# Side-chain swaps in an antibody Fv against a Saganbacteria nucleotidyltransferase domain protein

The target is a polymerase beta nucleotidyltransferase domain-containing protein from Saganbacteria, possibly one domain of it: MRSAMIADEKTIKNSIEFIKDKISPEKIYLFGSYAKGNPTAASDLDFLIIKTTTLPKHKRAWPLYSLDKSKKIGFPIGIDFIVYTPEEFNIQINEPNSLAGEVARTGKLLYERK

The starting Fv: VH: EVKLEESGGGLVQPGGSMKLSCAASGFKYGYPPIDWVRQSPEKGLEWVAEIYLKKDDGAIHYAESVKGRFTVSRDDSKSSVYLQMNSLRAEDTGIYYCSGKQQKYWGQGTLVTVSA VL: QVVLTQSPGIMSASPGEKVTITCSASSSVLLVYWFQQKPGTSPKLWIYSTSNLASGVPARFRGSGSGTSYSLTISRMEAEDAATYYCQQESFSQKTFGGGTKLEIK

This is the structural model for those sequences.
Amino acid sequence: MRSAMIADEKTIKNSIEFIKDKISPEKIYLFGSYAKGNPTAASDLDFLIIKTTTLPKHKRAWPLYSLDKSKKIGFPIGIDFIVYTPEEFNIQINEPNSLAGEVARTGKLLYERK
Amino acid sequence: EVKLEESGGGLVQPGGSMKLSCAASGFKYGYPPIDWVRQSPEKGLEWVAEIYLKKDDGAIHYAESVKGRFTVSRDDSKSSVYLQMNSLRAEDTGIYYCSGKQQKYWGQGTLVTVSA
Amino acid sequence: QVVLTQSPGIMSASPGEKVTITCSASSSVLLVYWFQQKPGTSPKLWIYSTSNLASGVPARFRGSGSGTSYSLTISRMEAEDAATYYCQQESFSQKTFGGGTKLEIK
């Protein structure tokens, strides 16, 4: 059952550190209703993660759905992790109705490695 | 090349109304949310409002200081955003900028003076 | 709403000096952005997402911070760095700017 709470900035910060620790990404974007400023208690916290990897899409986010996620983040319900490679993102960004297109217009870049 | 151009500023009396326009072009990956930001010597930069495309949920957000007096709107066919300002006060005086792509791009600004 | 307090309001620095401008938030924020503005021009995005330099910004600039405490640092002041610097935060539906720091060259 989804939480009746809207995630706060601390939860987002904890999520960033969790993602960095588990998969060492190049970039993390916030997207969806949280990025657009209109979340509800039913909204998922949505992350698009850019990571160079040879893993197929369905295996990339596995480390993020670990047993310690809720301890580390403190907001255990309603978080989506989507992982693209840089190339996939750059190809998809040219499609206005794609997730990458949405992130390019309205996403918030939360972290960039360097 | 991204271009943002404000127009419609001028002199207006307290309690009056004025409508600003922002023409936007050159955005490579579709039209992003557009913000209105104003600047005065007393307050510096002050965010005013933000409007999203309809396909991006059409969200509209206002600073508390302008809620109920200002209305932001857009005309997608003209790639333009508008700021309707009503019940103007002396403290609304300033240079009004439109900006896009998380305030990476800024127009040149248009001056609004609210004075008796 | 989150209030951003910049310190100092005005400062001067000699060429080659290290400069630090601070931005303090009344409650924890996720990210801070910095803008540079020179007289008669529009603000320019200078640092985004707390620590990333915008395109064309010299490497002597650094952004850092977390929670309620953020800073912009210039490792070695140059005359062209004289400007007003504004910090900004975004909450989910609100954006706020700091009051600005005017940096002058001695």

The site spans helical residues, including Ile12, Tyr34, Lys36, Arg105 and Thr106, a strand from Lys108 to Glu112, and nearby loops. Binder residues are marked HC (heavy chain) or LC (light chain) and numbered sequentially along each chain; unmarked residues are the target's. Every structure and effect reported here is computed, not measured. Each round is compared with the running best, initially the starting Fv.

## Round 1

The swaps are HC p.Tyr31Ile, which grazes Arg105, and LC p.Tyr48Val, whose framework tyrosine rests on Leu109 and hydrogen-bonds to Glu112. Predicted affinity decreases. HC Ile31 has no stable contact and LC Val48 only brushes Leu109, so lost reach may be responsible.

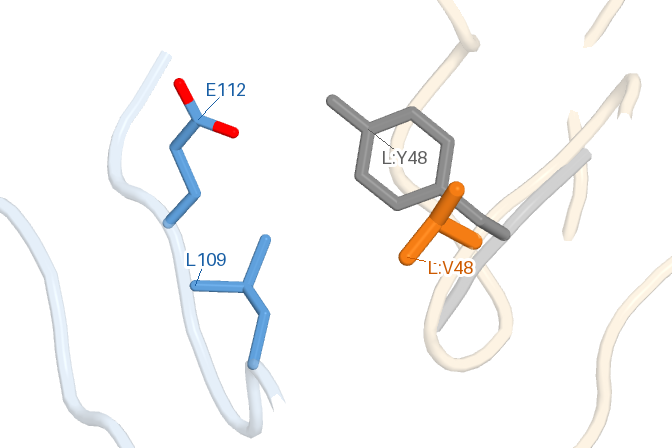
LC p.Tyr48Val near Leu109 and Glu112, with the old side chain gray, the new orange and target residues blue. Dashes in these pictures mark polar contacts in a single prediction; the discussion ignores those that don't recur across predictions.

## Round 2

HC p.Pro32Trp replaces a proline skimming Arg105. LC p.Phe92Gln replaces a ring lying against Ala7, Asp8, Ile12 and Tyr34, at a position hydrogen-bonded to Gly37 backbone to backbone. The pair is predicted to be very harmful. No reliable pose emerges; either a disturbed CDR-H1 or lost hydrophobic packing could explain this.

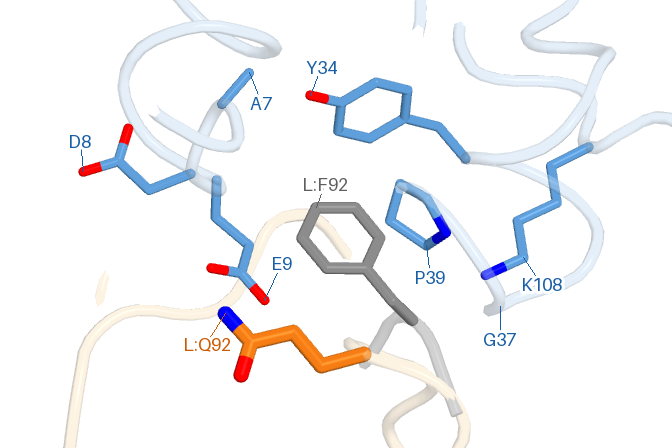
LC p.Phe92Gln, overlaid on the earlier pose, near Ala7, Asp8 and Tyr34.

## Round 3

HC p.Tyr52Trp enlarges a ring touching Lys36 and Thr106, while HC p.Ala59Glu adds charge at the edge of Lys36 and Asn38. The variant scores below the running best. HC Trp52 also reaches Ala35 and HC Glu59 hydrogen-bonds to Asn38, but HC Asp56 leaves Thr106, perhaps displaced by the larger ring.

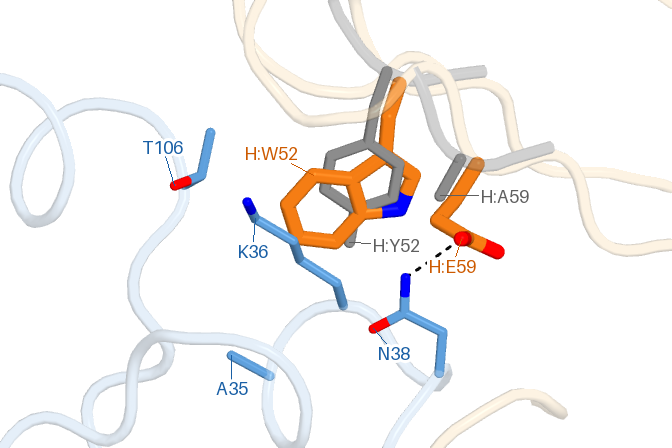
HC p.Tyr52Trp and HC p.Ala59Glu with Ala35, Lys36, Asn38 and Thr106.

## Round 4

HC p.Tyr52Phe removes the hydroxyl from the same ring, and HC p.Gln103Leu changes a residue with no lasting target contact. The swaps are predicted to strengthen binding and are carried forward. HC Phe52 still touches Lys36 and Thr106, and HC Leu103 touches nothing consistently, so the contacts do not explain the gain.

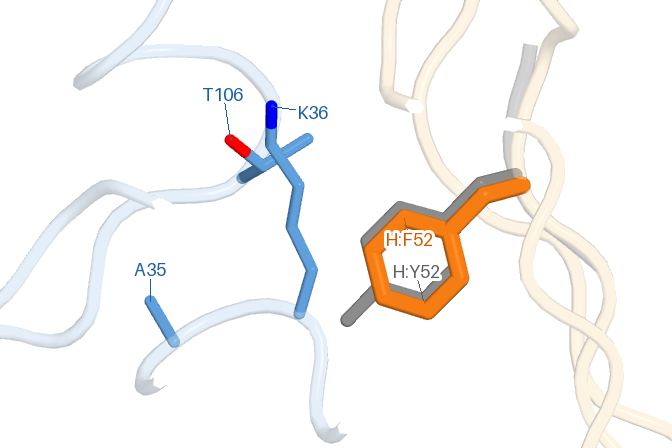
HC p.Tyr52Phe with Ala35, Lys36 and Thr106.

## Round 5

HC p.Pro33Glu replaces a proline seated on Thr106, and HC p.Ala59Glu returns beside Lys36 and Asn38. Predicted affinity decreases sharply, and the pose becomes uncertain. HC Glu59 allowed a pose in round 3, so losing the compact, rigid proline is the likelier cause.

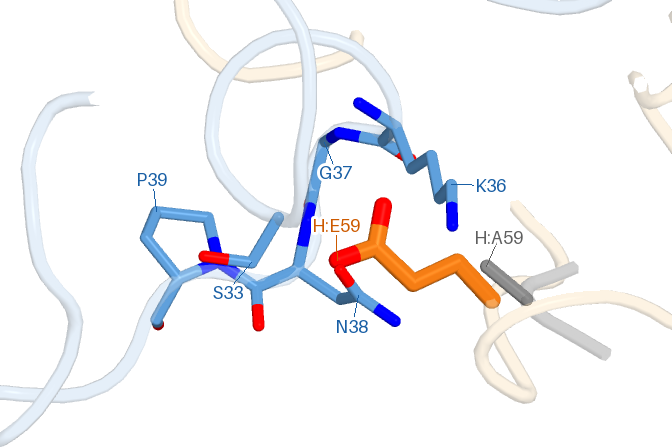
HC p.Ala59Glu, overlaid on the earlier pose, near Lys36 and Asn38.

## Round 6

LC p.Leu31Ala shortens a side chain resting on Leu110. This is predicted to weaken binding. The alanine keeps no stable contact and LC Phe92 loses Ile12, suggesting that the leucine pairing helps seat the light chain.

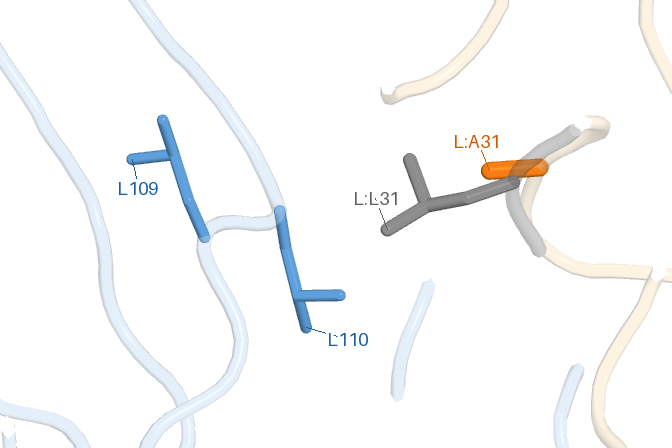
LC p.Leu31Ala with Leu109 and Leu110.

## Round 7

HC p.Pro33Tyr alters the proline on Thr106, and HC p.Phe52Tyr restores the original ring against Lys36 and Thr106. The variant scores far below the running best, without a dependable pose. Since the starting Fv accommodates HC Tyr52, suspicion again falls on replacing the proline.

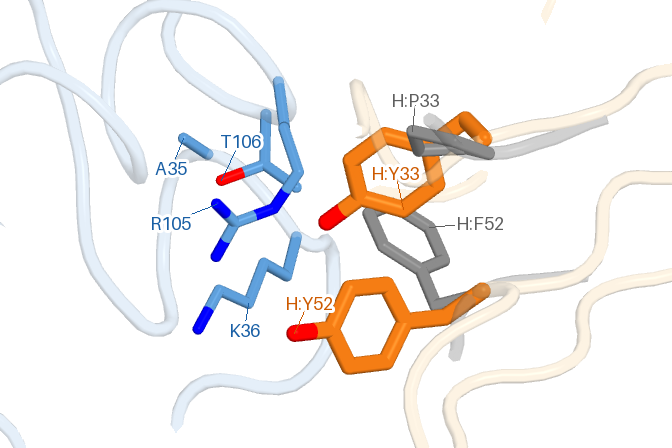
HC p.Pro33Tyr and HC p.Phe52Tyr, overlaid on the earlier pose, near Lys36, Arg105 and Thr106.

## Round 8

HC p.Lys101Arg changes a residue grazing Ala104, and HC p.Gln102Met changes one hydrogen-bonded to the Gly107 backbone. Together they are predicted to be harmful. The arginine remains peripheral, while the methionine only brushes Gly107 and Lys108. It lacks glutamine's amide, so the missing hydrogen bond is a plausible cause.

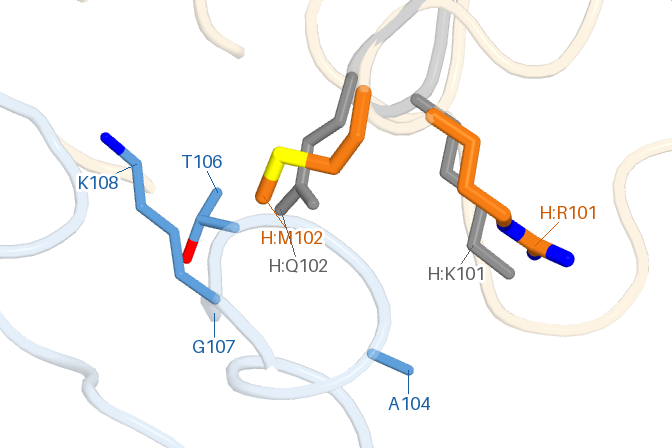
HC p.Lys101Arg and HC p.Gln102Met with Ala104, Gly107 and Lys108.

## Round 9

HC p.Tyr31Phe, at the fringe of Arg105, accompanies HC p.Phe52Glu, which removes the ring against Lys36 and Thr106. Predicted affinity decreases greatly, and no trustworthy pose results. The second swap is chemically more drastic, suggesting that a charge complementary to Lys36 cannot replace aromatic packing.

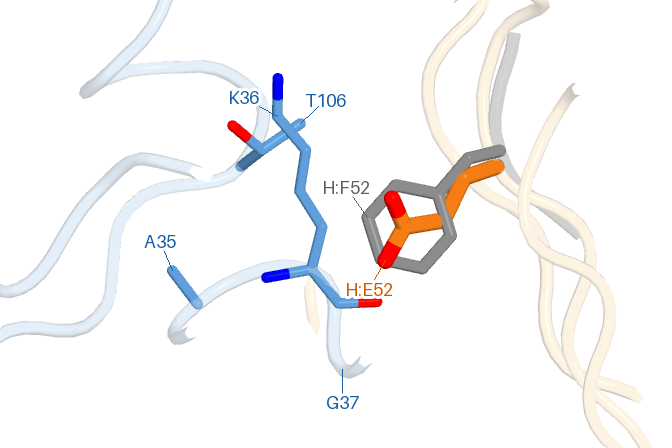
HC p.Phe52Glu, overlaid on the earlier pose, near Lys36 and Thr106.

## Round 10

LC p.Val29Ile changes a residue with a backbone hydrogen bond to Lys13; LC p.Ser51Asp changes one with no stable contact. The pair is predicted to be helpful and joins the running best. LC Ile29 loses Lys13, but LC Asp51 lies against Lys114 and forms a backbone hydrogen bond with it. An acid beside lysine may help, though neither swap is tested alone.

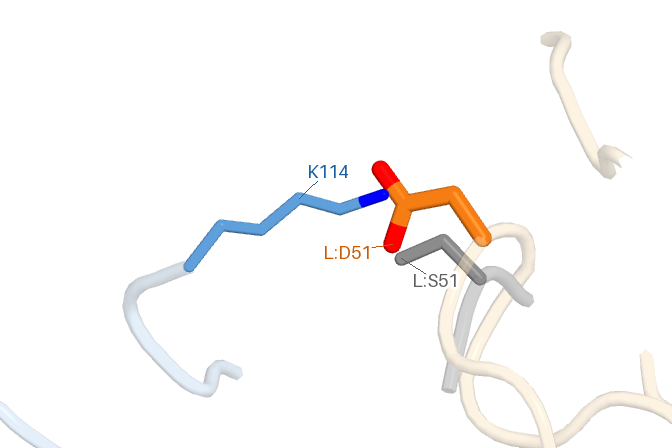
LC p.Ser51Asp with Lys114.

## Round 11

HC p.Tyr29Phe alters a ring resting on Ile93 and Ala104, and HC p.Gly30Tyr adds bulk near Arg105. The variant scores below the running best. HC Tyr30 settles against Arg105, but HC Phe29 disengages and HC Asp57 loses its packing against Lys36. Replacing the flexible glycine may reshape the loop.

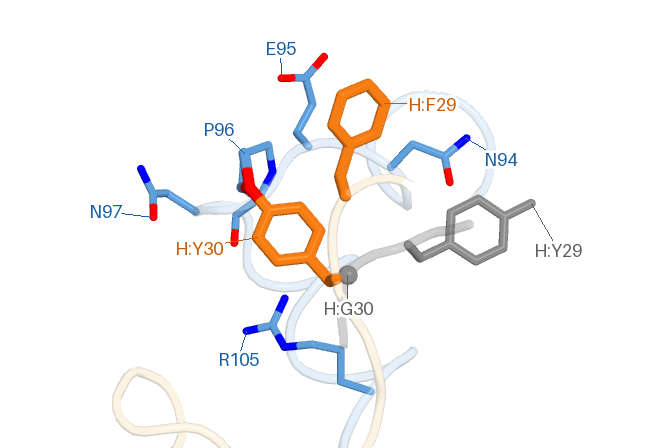
HC p.Tyr29Phe and HC p.Gly30Tyr, with the old binder overlaid on the new pose, near Asn94, Pro96 and Arg105.

## Round 12

LC p.Tyr48Phe alters the residue touching Leu109 and Glu112, and LC p.Phe92Leu the one now against Ile12 and Tyr34. The swaps are predicted to be harmless but offer no gain, and are not kept. LC Phe48 retains Leu109 without the Glu112 hydrogen bond, and LC Leu92 contacts Pro39 instead. Hydrophobic packing may suffice at both positions.

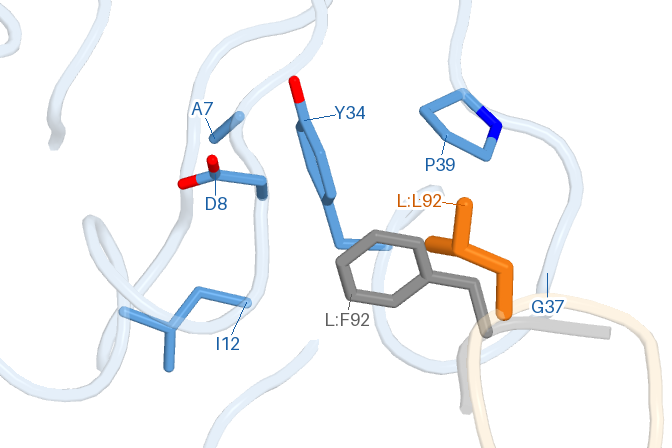
LC p.Phe92Leu with Ile12, Tyr34 and Pro39.

## Round 13

HC p.Tyr31Val changes the residue skimming Arg105, and HC p.Asp57Glu lengthens an acid that lies against Lys36 in a salt bridge. They are predicted to weaken binding greatly. Neither new residue holds a contact, HC Asp56 leaves Thr106, and HC Tyr29 moves from Ala104 toward Asn94 and Pro96. The bridge may depend on aspartate's length as well as its charge.

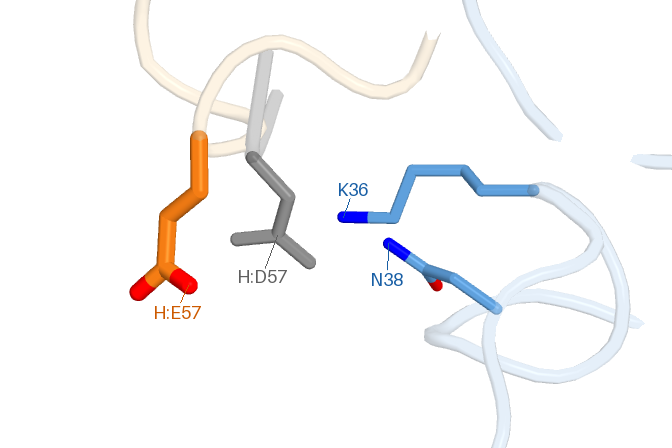
HC p.Asp57Glu with Lys36 and Asn38.

## Round 14

LC p.Glu90Asp shortens an acid that rests on Lys108 and forms a salt bridge with it. Predicted affinity increases, and the swap is carried forward. The bridge survives, while LC Phe92 gains contacts with Leu30 and Lys108. The shorter acid probably leaves the ring more room.

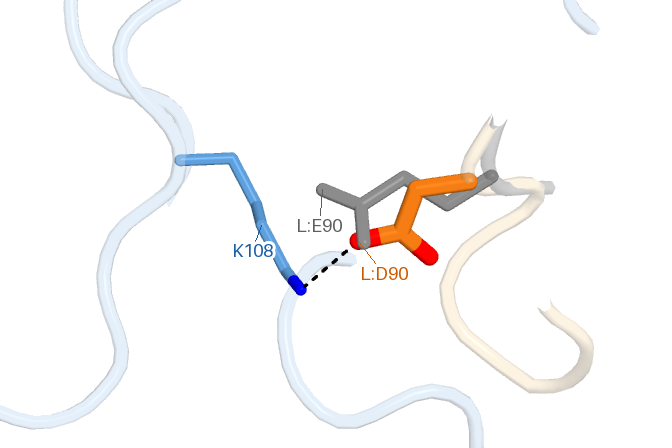
LC p.Glu90Asp with Lys108.

## Round 15

HC p.Tyr31Asn, bordering Arg105, is paired with LC p.Ser93Asn, which touches Gly37. Predicted affinity is essentially unchanged, and the running best stands. Both asparagines keep their predecessors' contacts, suggesting that these positions accept small polar residues.

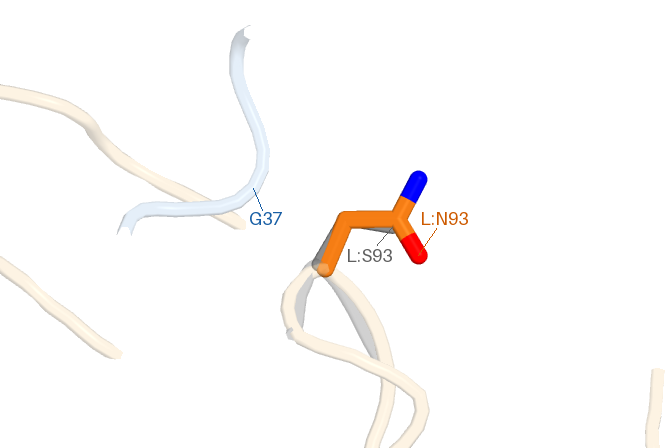
LC p.Ser93Asn with Gly37.

## Round 16

LC p.Tyr48His changes the ring contacting Leu109 and Glu112, and LC p.Asp51Gly removes the acid against Lys114. The variant scores about level with the running best and is not adopted. Both contacts become marginal, but LC Asn52 gains a hydrogen bond to the Glu112 backbone, which may compensate. This tempers the explanations for rounds 1 and 10.

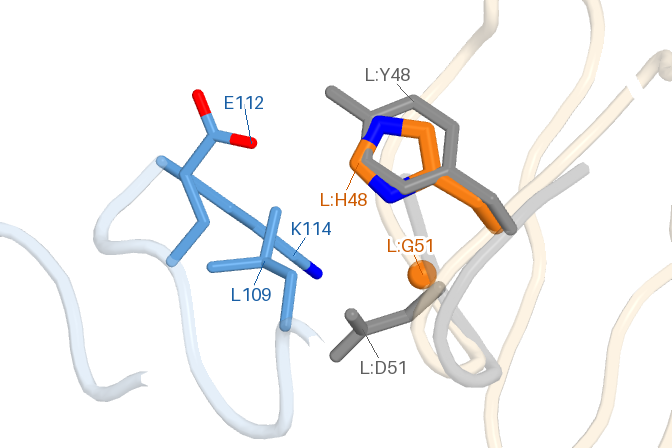
LC p.Tyr48His and LC p.Asp51Gly with Leu109, Glu112 and Lys114.

## Round 17

HC p.Phe52Gln replaces the ring against Lys36 and Thr106, and LC p.Asp90Tyr replaces the acid paired with Lys108. The combination is predicted to be severely harmful, leaving no credible pose. Losing either the aromatic packing or the salt bridge could account for it.

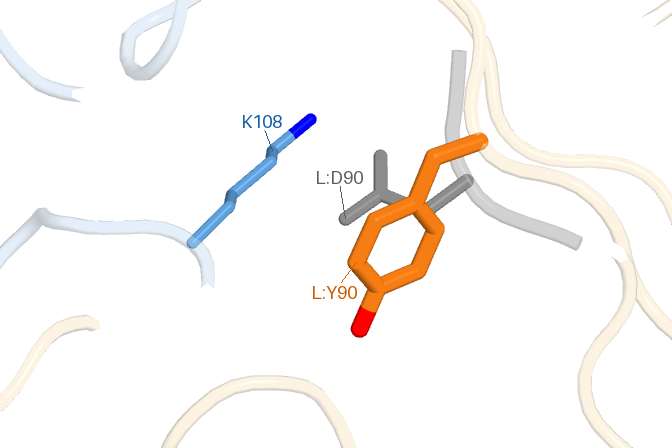
LC p.Asp90Tyr, overlaid on the earlier pose, near Lys108.

## Round 18

HC p.Asp56Ala removes an acid that bridges to Arg105 and touches Thr106. Predicted affinity decreases steeply. The alanine holds no contact, HC Tyr29 leaves Ala104, and even LC Asp51 loses its hydrogen bond to Lys114. These spreading changes suggest that the aspartate anchors the whole pose.

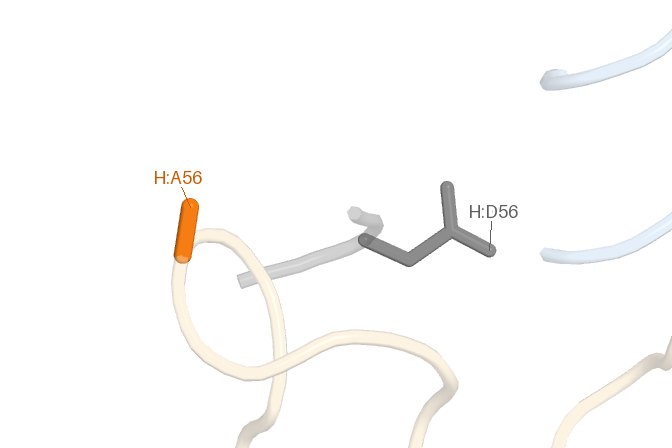
HC p.Asp56Ala, with the old binder overlaid on the new pose and no target residue close enough to draw.

## The final design

The overall best comes from round 14 and carries HC p.Tyr52Phe, HC p.Gln103Leu, LC p.Val29Ile, LC p.Ser51Asp and LC p.Glu90Asp. It scores far above the starting Fv, with a confidently predicted interface.

Its sequence: VH: EVKLEESGGGLVQPGGSMKLSCAASGFKYGYPPIDWVRQSPEKGLEWVAEIFLKKDDGAIHYAESVKGRFTVSRDDSKSSVYLQMNSLRAEDTGIYYCSGKQLKYWGQGTLVTVSA VL: QVVLTQSPGIMSASPGEKVTITCSASSSILLVYWFQQKPGTSPKLWIYSTDNLASGVPARFRGSGSGTSYSLTISRMEAEDAATYYCQQDSFSQKTFGGGTKLEIK

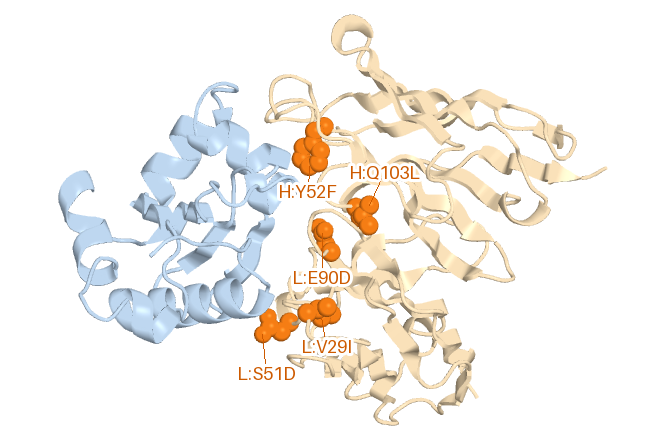
The final complex, with the target pale blue, the binder pale orange and the changed side chains as orange spheres.

## What the target wants

The predictions favor short acids facing the target's basic residues: HC Asp56 at Arg105, HC Asp57 at Lys36 and LC Asp90 at Lys108. Single swaps support the first and last; the evidence for HC Asp57 comes from a pair.

They also favor nonpolar packing from HC Pro33 on Thr106, HC Phe52 against Lys36 and Thr106, LC Leu31 on Leu110, and a hydrophobic residue at LC 92. HC Tyr29 against Ile93 and Ala104, and the amide of HC Gln102 at Gly107, appear worth retaining. HC 31 and LC 48, 51 and 93 tolerate some variation.

The predictions argue against replacing the CDR-H1 prolines, putting polar residues or tryptophan at HC 52, and removing or lengthening the three central aspartates. New peripheral contacts are not expected to help if they come at the cost of these core interactions.